# Changing a nanobody against a Peptoniphilus VOC domain protein

Target, a VOC domain-containing protein from Peptoniphilus (possibly one domain of it): MTPLTMTLGVEDVQSALYFYGDLFPVEINERQEKEGEILSARLTLFHIPFELVRDPRGPLADNGGITFTVEVEEDHLETLYDDALERDALPLLEPCFSGDGTLKTALFLDPFGFKWALTATVRC

Starting nanobody, numbered sequentially along the chain, as is the target: DVQLQESGGGLVQAGGSLRLSCAASGSTSSINNRGWWRQAPGKEREFVARIFAGGLIDLADSVKGRFTISIDSAENTLALQMNRLKPEDTAVYYCFARQGGDYWGQGTQVTVSS

A model of the two together, with the target as the first chain:
Amino acid sequence: MTPLTMTLGVEDVQSALYFYGDLFPVEINERQEKEGEILSARLTLFHIPFELVRDPRGPLADNGGITFTVEVEEDHLETLYDDALERDALPLLEPCFSGDGTLKTALFLDPFGFKWALTATVRC
Amino acid sequence: DVQLQESGGGLVQAGGSLRLSCAASGSTSSINNRGWWRQAPGKEREFVARIFAGGLIDLADSVKGRFTISIDSAENTLALQMNRLKPEDTAVYYCFARQGGDYWGQGTQVTVSS
């Protein structure tokens, strides 16, 4: 039994599925539709259960300091960050190195109001 | 890395049908989505159809109701069934996969004669 699911309220579930499905390897497990509109979806992202639910109030300005952090390969980090920005994400932190140079990090706010961090271990 | 090989292109009369196939090989376990783009002479490459892991389908408006995209996961083969073809569908069709980055096939020519 999986006692925890991450539920994200978004204005448009289909747009969110396209956004996350372009950036990450999501598996869409279940959808609820009405008149051709997806009202909710259950998906798996990196083995973590997520649910997207339609919330007509749209992206919330404040998600309480929650950041979803994804570890990626160094040579993919900048491309993934650029891809997010091309899909209407807002930059929060441009790709930069940690003080000791061992990590690369970038942050963006997705169009639905959620913060994402991309991290990579730096290789020579 | 993913390697993509298209097949099934050709010459067909308007109103006819074609089925394109794209075999994927290499490191295919993490493909975000895969699909088809096309490019007519002198035009920019345009989106046709894609399918996400888990089966969500996205179709360009110009092909809705006429084209169907599917995956045969046993053979790791992407297919595009194209029905009621129009001369405007004439283009080179490229298989596409998104897996951290973008991967493209070499393209297959589809020619629809009136």

All structures and effects on binding described here are predicted by computation, and none has been measured.

Step 1. The binder's Gly54, in CDR2, only grazes the target's Glu27, Ile28 and Arg31. What does G54H do to the parent, the best design so far? Prediction: The change is expected to hurt. The variant cannot be placed reliably on the target, perhaps because a ring crowds a spot where glycine fits easily.

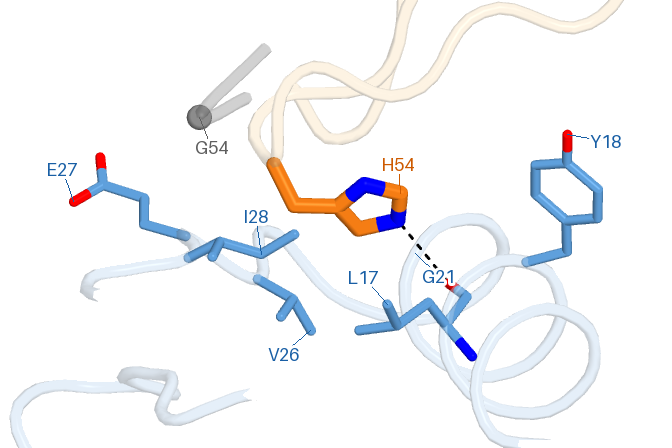
G54H near the target's Val26, Glu27 and Ile28, with the old side chain gray, the new one orange and target residues blue. Dashes in these pictures mark polar contacts in a single prediction; the text goes by what most predictions agree on, which may be fewer bonds.

Step 2. In CDR1, the binder's Asn32 hydrogen-bonds to the backbone of the target's Asp22 and Leu23 and rests against Phe24. How does N32S compare? Prediction: Serine is expected to hurt, and the binding pose becomes uncertain. Its shorter side chain may not reach the backbone.

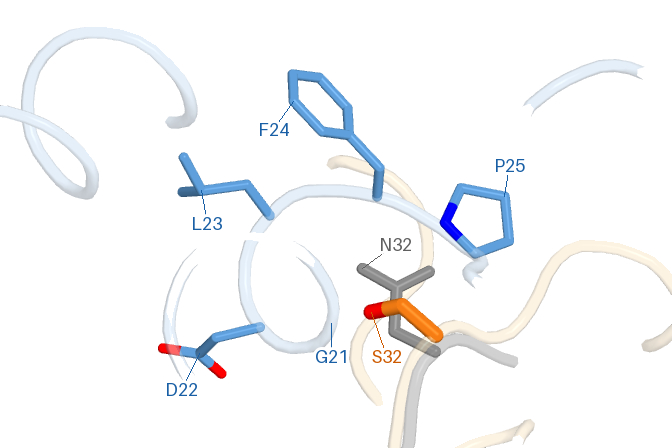
N32S beside the target's Asp22, Leu23 and Phe24.

Step 3. The binder's Gly100, in CDR3, brushes the target's Thr79. What follows from G100I? Prediction: This is expected to help, and the variant becomes the parent. Ile100 lies against the target's His76, Thr79 and Leu80, probably covering helix surface that glycine leaves bare.

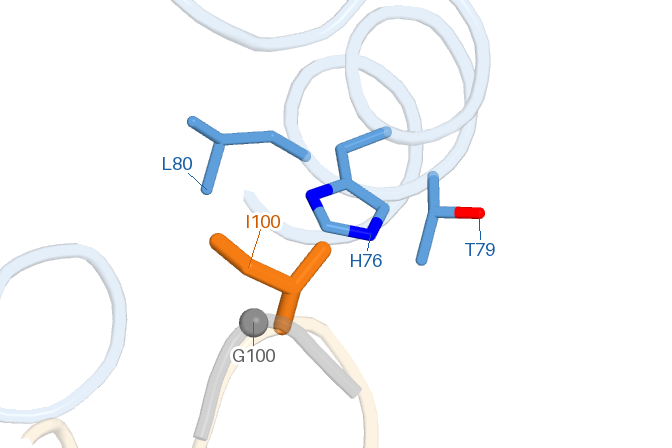
G100I with the target's His76, Thr79 and Leu80.

Step 4. In the new parent, Asn32 bonds to the target's Asp22 backbone and touches Phe24, while the binder's Gln99 has marginal contact with Asp22. What do N32H and Q99D do together? Prediction: The pair is expected to hurt, leaving no dependable pose. Histidine may fit poorly, or the added acid may repel Asp22; the effects cannot be separated.

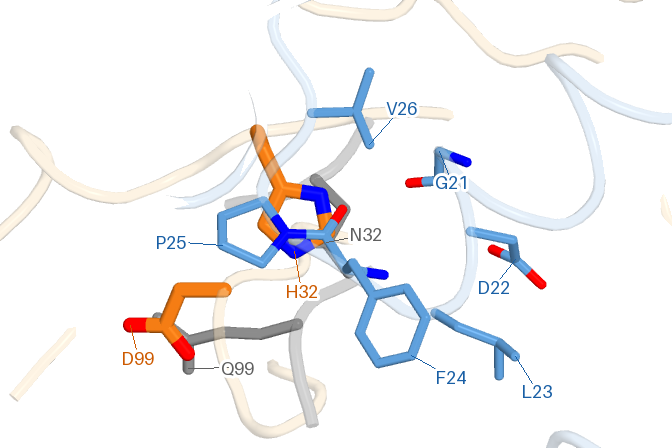
N32H and Q99D, with the target's Gly21 through Val26.

Step 5. The binder's Asn32 still meets the target's Asp22 backbone and Phe24. What happens with N32D, which keeps nearly the same shape? Prediction: It is expected to hurt badly, and no convincing complex emerges. Aspartate lacks the amide's hydrogen-bond donor and would bring negative charge toward backbone oxygens and an acidic side chain, a likely mismatch.

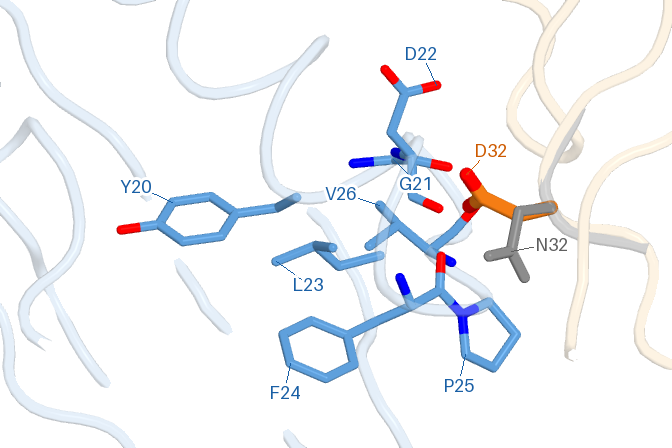
N32D laid onto the parent's pose, near the target's Asp22, Leu23 and Phe24.

Step 6. The binder's Arg50, in CDR2, forms a salt bridge with the target's Asp22. What is the effect of R50E? Prediction: Reversing the charge is expected to hurt severely. The model finds no trustworthy arrangement, plausibly because attraction to Asp22 turns into repulsion.

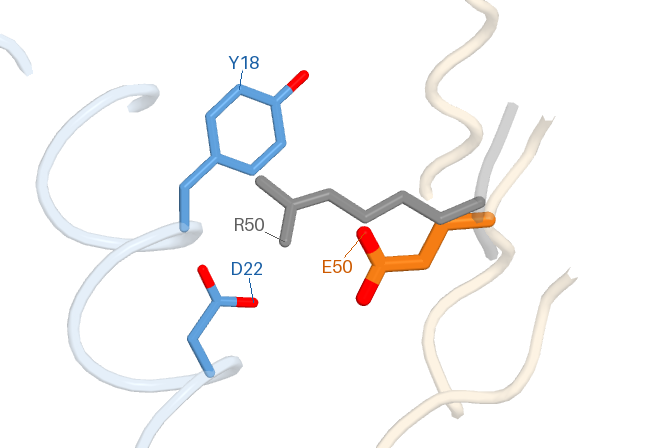
R50E with the target's Tyr18 and Asp22.

Step 7. The binder's Asp58 leans on the target's Tyr18. Its Arg98 touches the target's Asp22 and bonds to that residue's backbone, forms a salt bridge with Asp83, and sits near the like-charged Arg87. How do D58N and R98Q fare together? Prediction: They are expected to hurt greatly, with the pose left in doubt. Glutamine cannot keep the salt bridge, which is a reasonable suspect, but D58N may contribute.

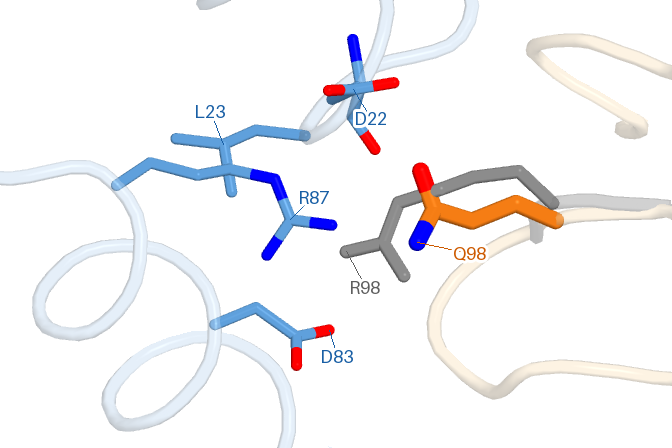
R98Q laid onto the parent's pose, near the target's Asp22, Asp83 and Arg87.

Step 8. The binder's Phe52 covers the target's Tyr18 and Gly21, while its Asn32 contacts the target's Asp22 backbone and Phe24. What comes of N32L with F52V? Prediction: This combination is expected to hurt substantially, and the binder has no settled placement. Leucine's side chain cannot hydrogen-bond and valine offers less surface than phenylalanine, so either could be responsible.

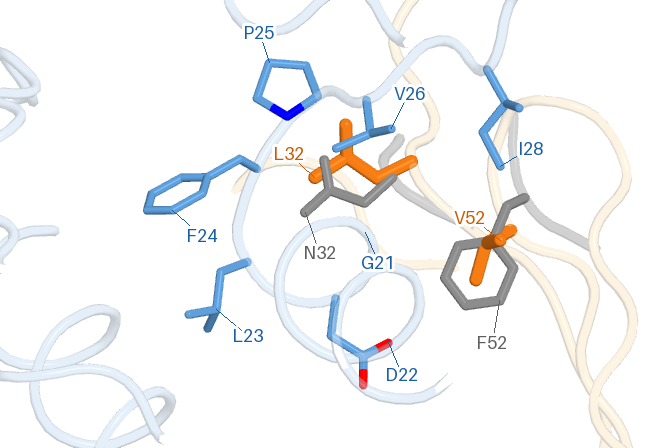
N32L and F52V, with the target's Gly21, Asp22, Phe24 and Ile28.

Step 9. The binder's Asn32 lies against the target's Phe24 while bonding to the Asp22 backbone. What does N32F do? Prediction: The ring is expected to hurt, again giving an unreliable pose. Any aromatic contact apparently fails to make up for the missing hydrogen-bond donor.

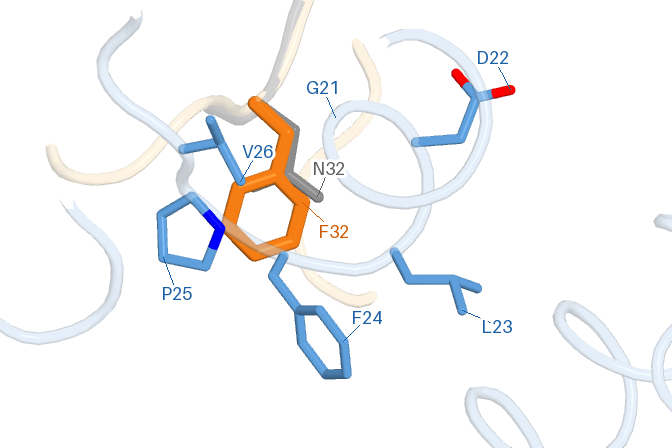
N32F laid onto the parent's pose, near the target's Asp22, Phe24 and Pro25.

Step 10. The binder's Asn32 and Arg98 both bond to the target's Asp22 backbone; Asn32 also touches Phe24, and Arg98 pairs with Asp83. What results from N32R with R98K? Prediction: Together they are expected to help, and both enter the parent. Arg32 bonds to the backbone of the target's Asp22 and Leu23 and lies along Leu23 and Phe24. Lys98 keeps the Asp83 salt bridge, still near Arg87, but lets go of Asp22. The binder's Asn33 also loses a bond to the target's Gly21 backbone. Arginine's reach and donors may suit this site, though neither change can be credited alone.

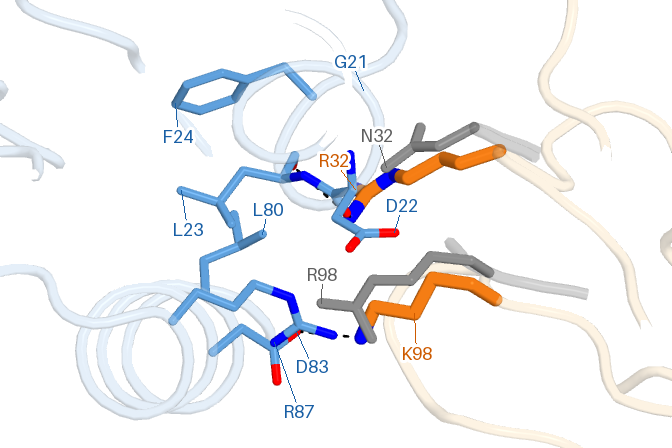
N32R and R98K, with the target's Asp22, Leu23, Phe24, Asp83 and Arg87.

Step 11. The binder's Gly54 now skims the target's Ile28 and Arg31. How does G54T compare? Prediction: Threonine is expected to hurt. It touches the target's Val26 and Ile28, but the binder's Leu56 loses its contacts with Ile28 and Arg31. As with histidine, a side chain here may disturb the loop's fit.

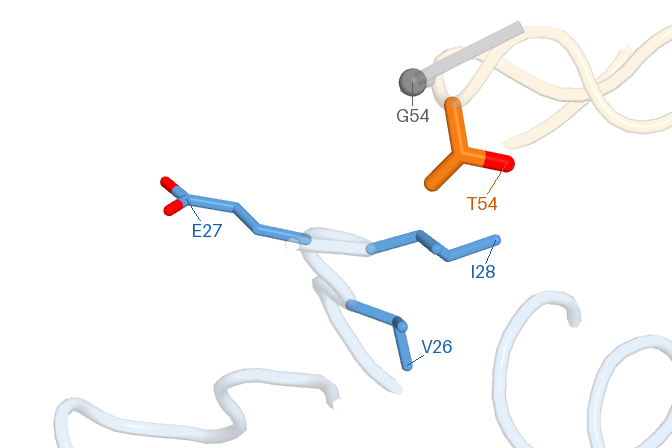
G54T beside the target's Val26, Glu27 and Ile28.

Step 12. The binder's Gly101, in CDR3, makes no lasting contact with the target. What does G101Y do? Prediction: The change is expected to help and is carried forward. Tyr101 bonds to the backbone of the target's Asp75 and rests on Thr79, probably extending the interface along that helix.

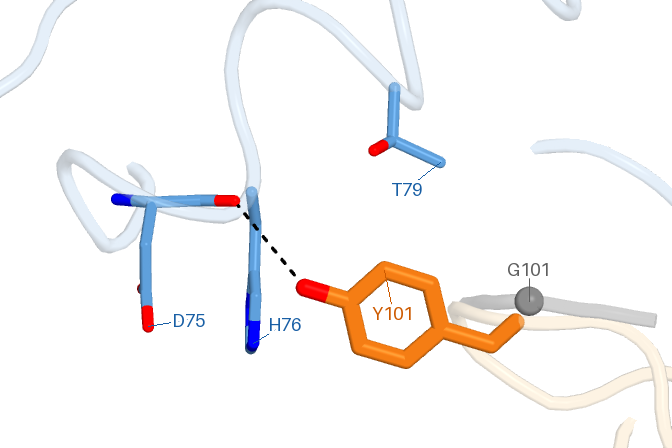
G101Y with the target's Asp75, His76 and Thr79.

Step 13. In this parent, Gln99 has no persistent contact with the target. What is the effect of Q99A? Prediction: Alanine is expected to help, so it joins the parent. It makes no steady contact either, and the binder's Ile100 loses touch with the target's Thr79. The contacts do not explain the gain.

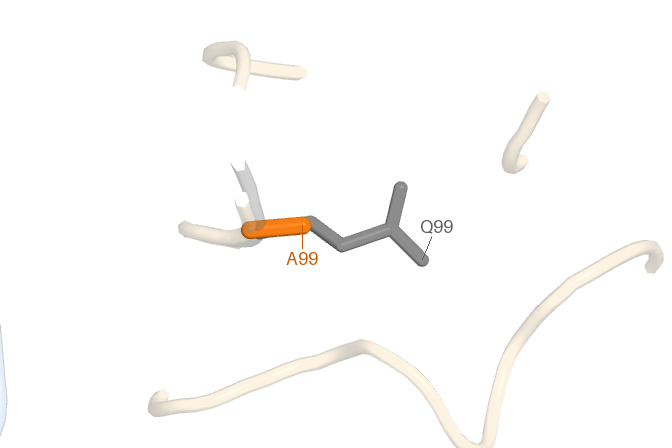
Q99A, with no target residue close enough to be drawn.

Step 14. The binder's Arg50 pairs with the target's Asp22, and the backbone of its Ile57 hydrogen-bonds to the target's Tyr18. What happens with R50K and I57F? Prediction: The two changes are expected to hurt. Both interactions survive, so the contacts leave the decline unexplained, and it cannot be assigned to either change.

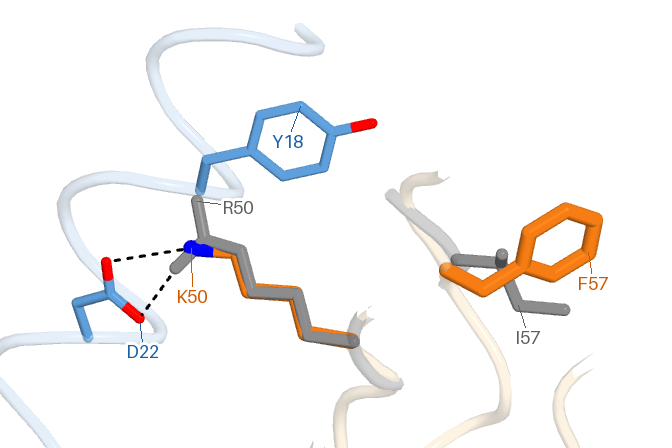
R50K and I57F, with the target's Tyr18 and Asp22.

Step 15. The parent retains Arg50 and its salt bridge to the target's Asp22. How does R50Y fare? Prediction: Tyrosine is expected to hurt a great deal, and no credible pose is found. Taken with R50E, this suggests that the position needs a positive charge.

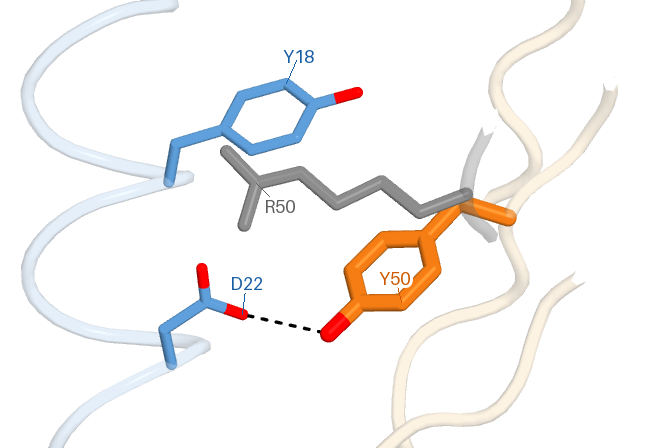
R50Y near the target's Tyr18 and Asp22.

Step 16. The binder's Ile100 sits against the target's His76. What does I100Y do? Prediction: It is expected to hurt, so the parent stands. Tyr100 still touches His76, and the contacts offer no clear reason; the compact aliphatic side chain may simply fit better.

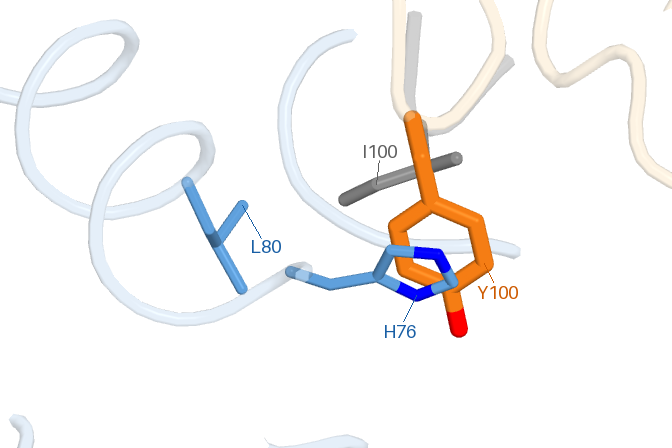
I100Y with the target's His76 and Leu80.

The best design comes from step 13 and carries N32R, R98K, Q99A, G100I and G101Y. It is predicted to be far better than the start, with moderate confidence in its interface.

Final nanobody: DVQLQESGGGLVQAGGSLRLSCAASGSTSSIRNRGWWRQAPGKEREFVARIFAGGLIDLADSVKGRFTISIDSAENTLALQMNRLKPEDTAVYYCFAKAIYDYWGQGTQVTVSS

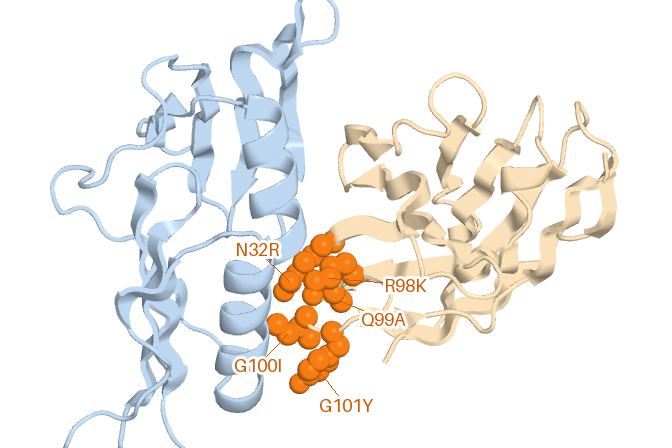
The final complex, with the target pale blue, the binder pale orange and side chains that differ from the start as orange spheres.

The predictions favor a binder that surrounds the target's Asp22. The binder's Arg50 supplies a salt bridge, Asn33 a hydrogen bond, and Arg32 bonds to the Asp22 and Leu23 backbone while lying against Phe24. A second positive residue, Lys98, meets the target's Asp83; it and Arg32 are supported only as a pair.

They also favor nonpolar and aromatic cover on either side. The binder's Phe52, Leu56 and Asp58 gather around the target's Tyr18, with Leu56 reaching Leu17, Ile28 and Arg31. In CDR3, Ile100 touches the target's His76, and Tyr101 ends up against His76 and Thr79. Alanine is preferred to glutamine at binder position 99, and glycine to histidine or threonine at 54.

The predictions argue against acidic or aromatic replacements at binder positions 32 and 50, serine at 32 and tyrosine at 100. Removing the charge at 98 or shrinking Phe52 also looks risky, although each is seen only alongside another change.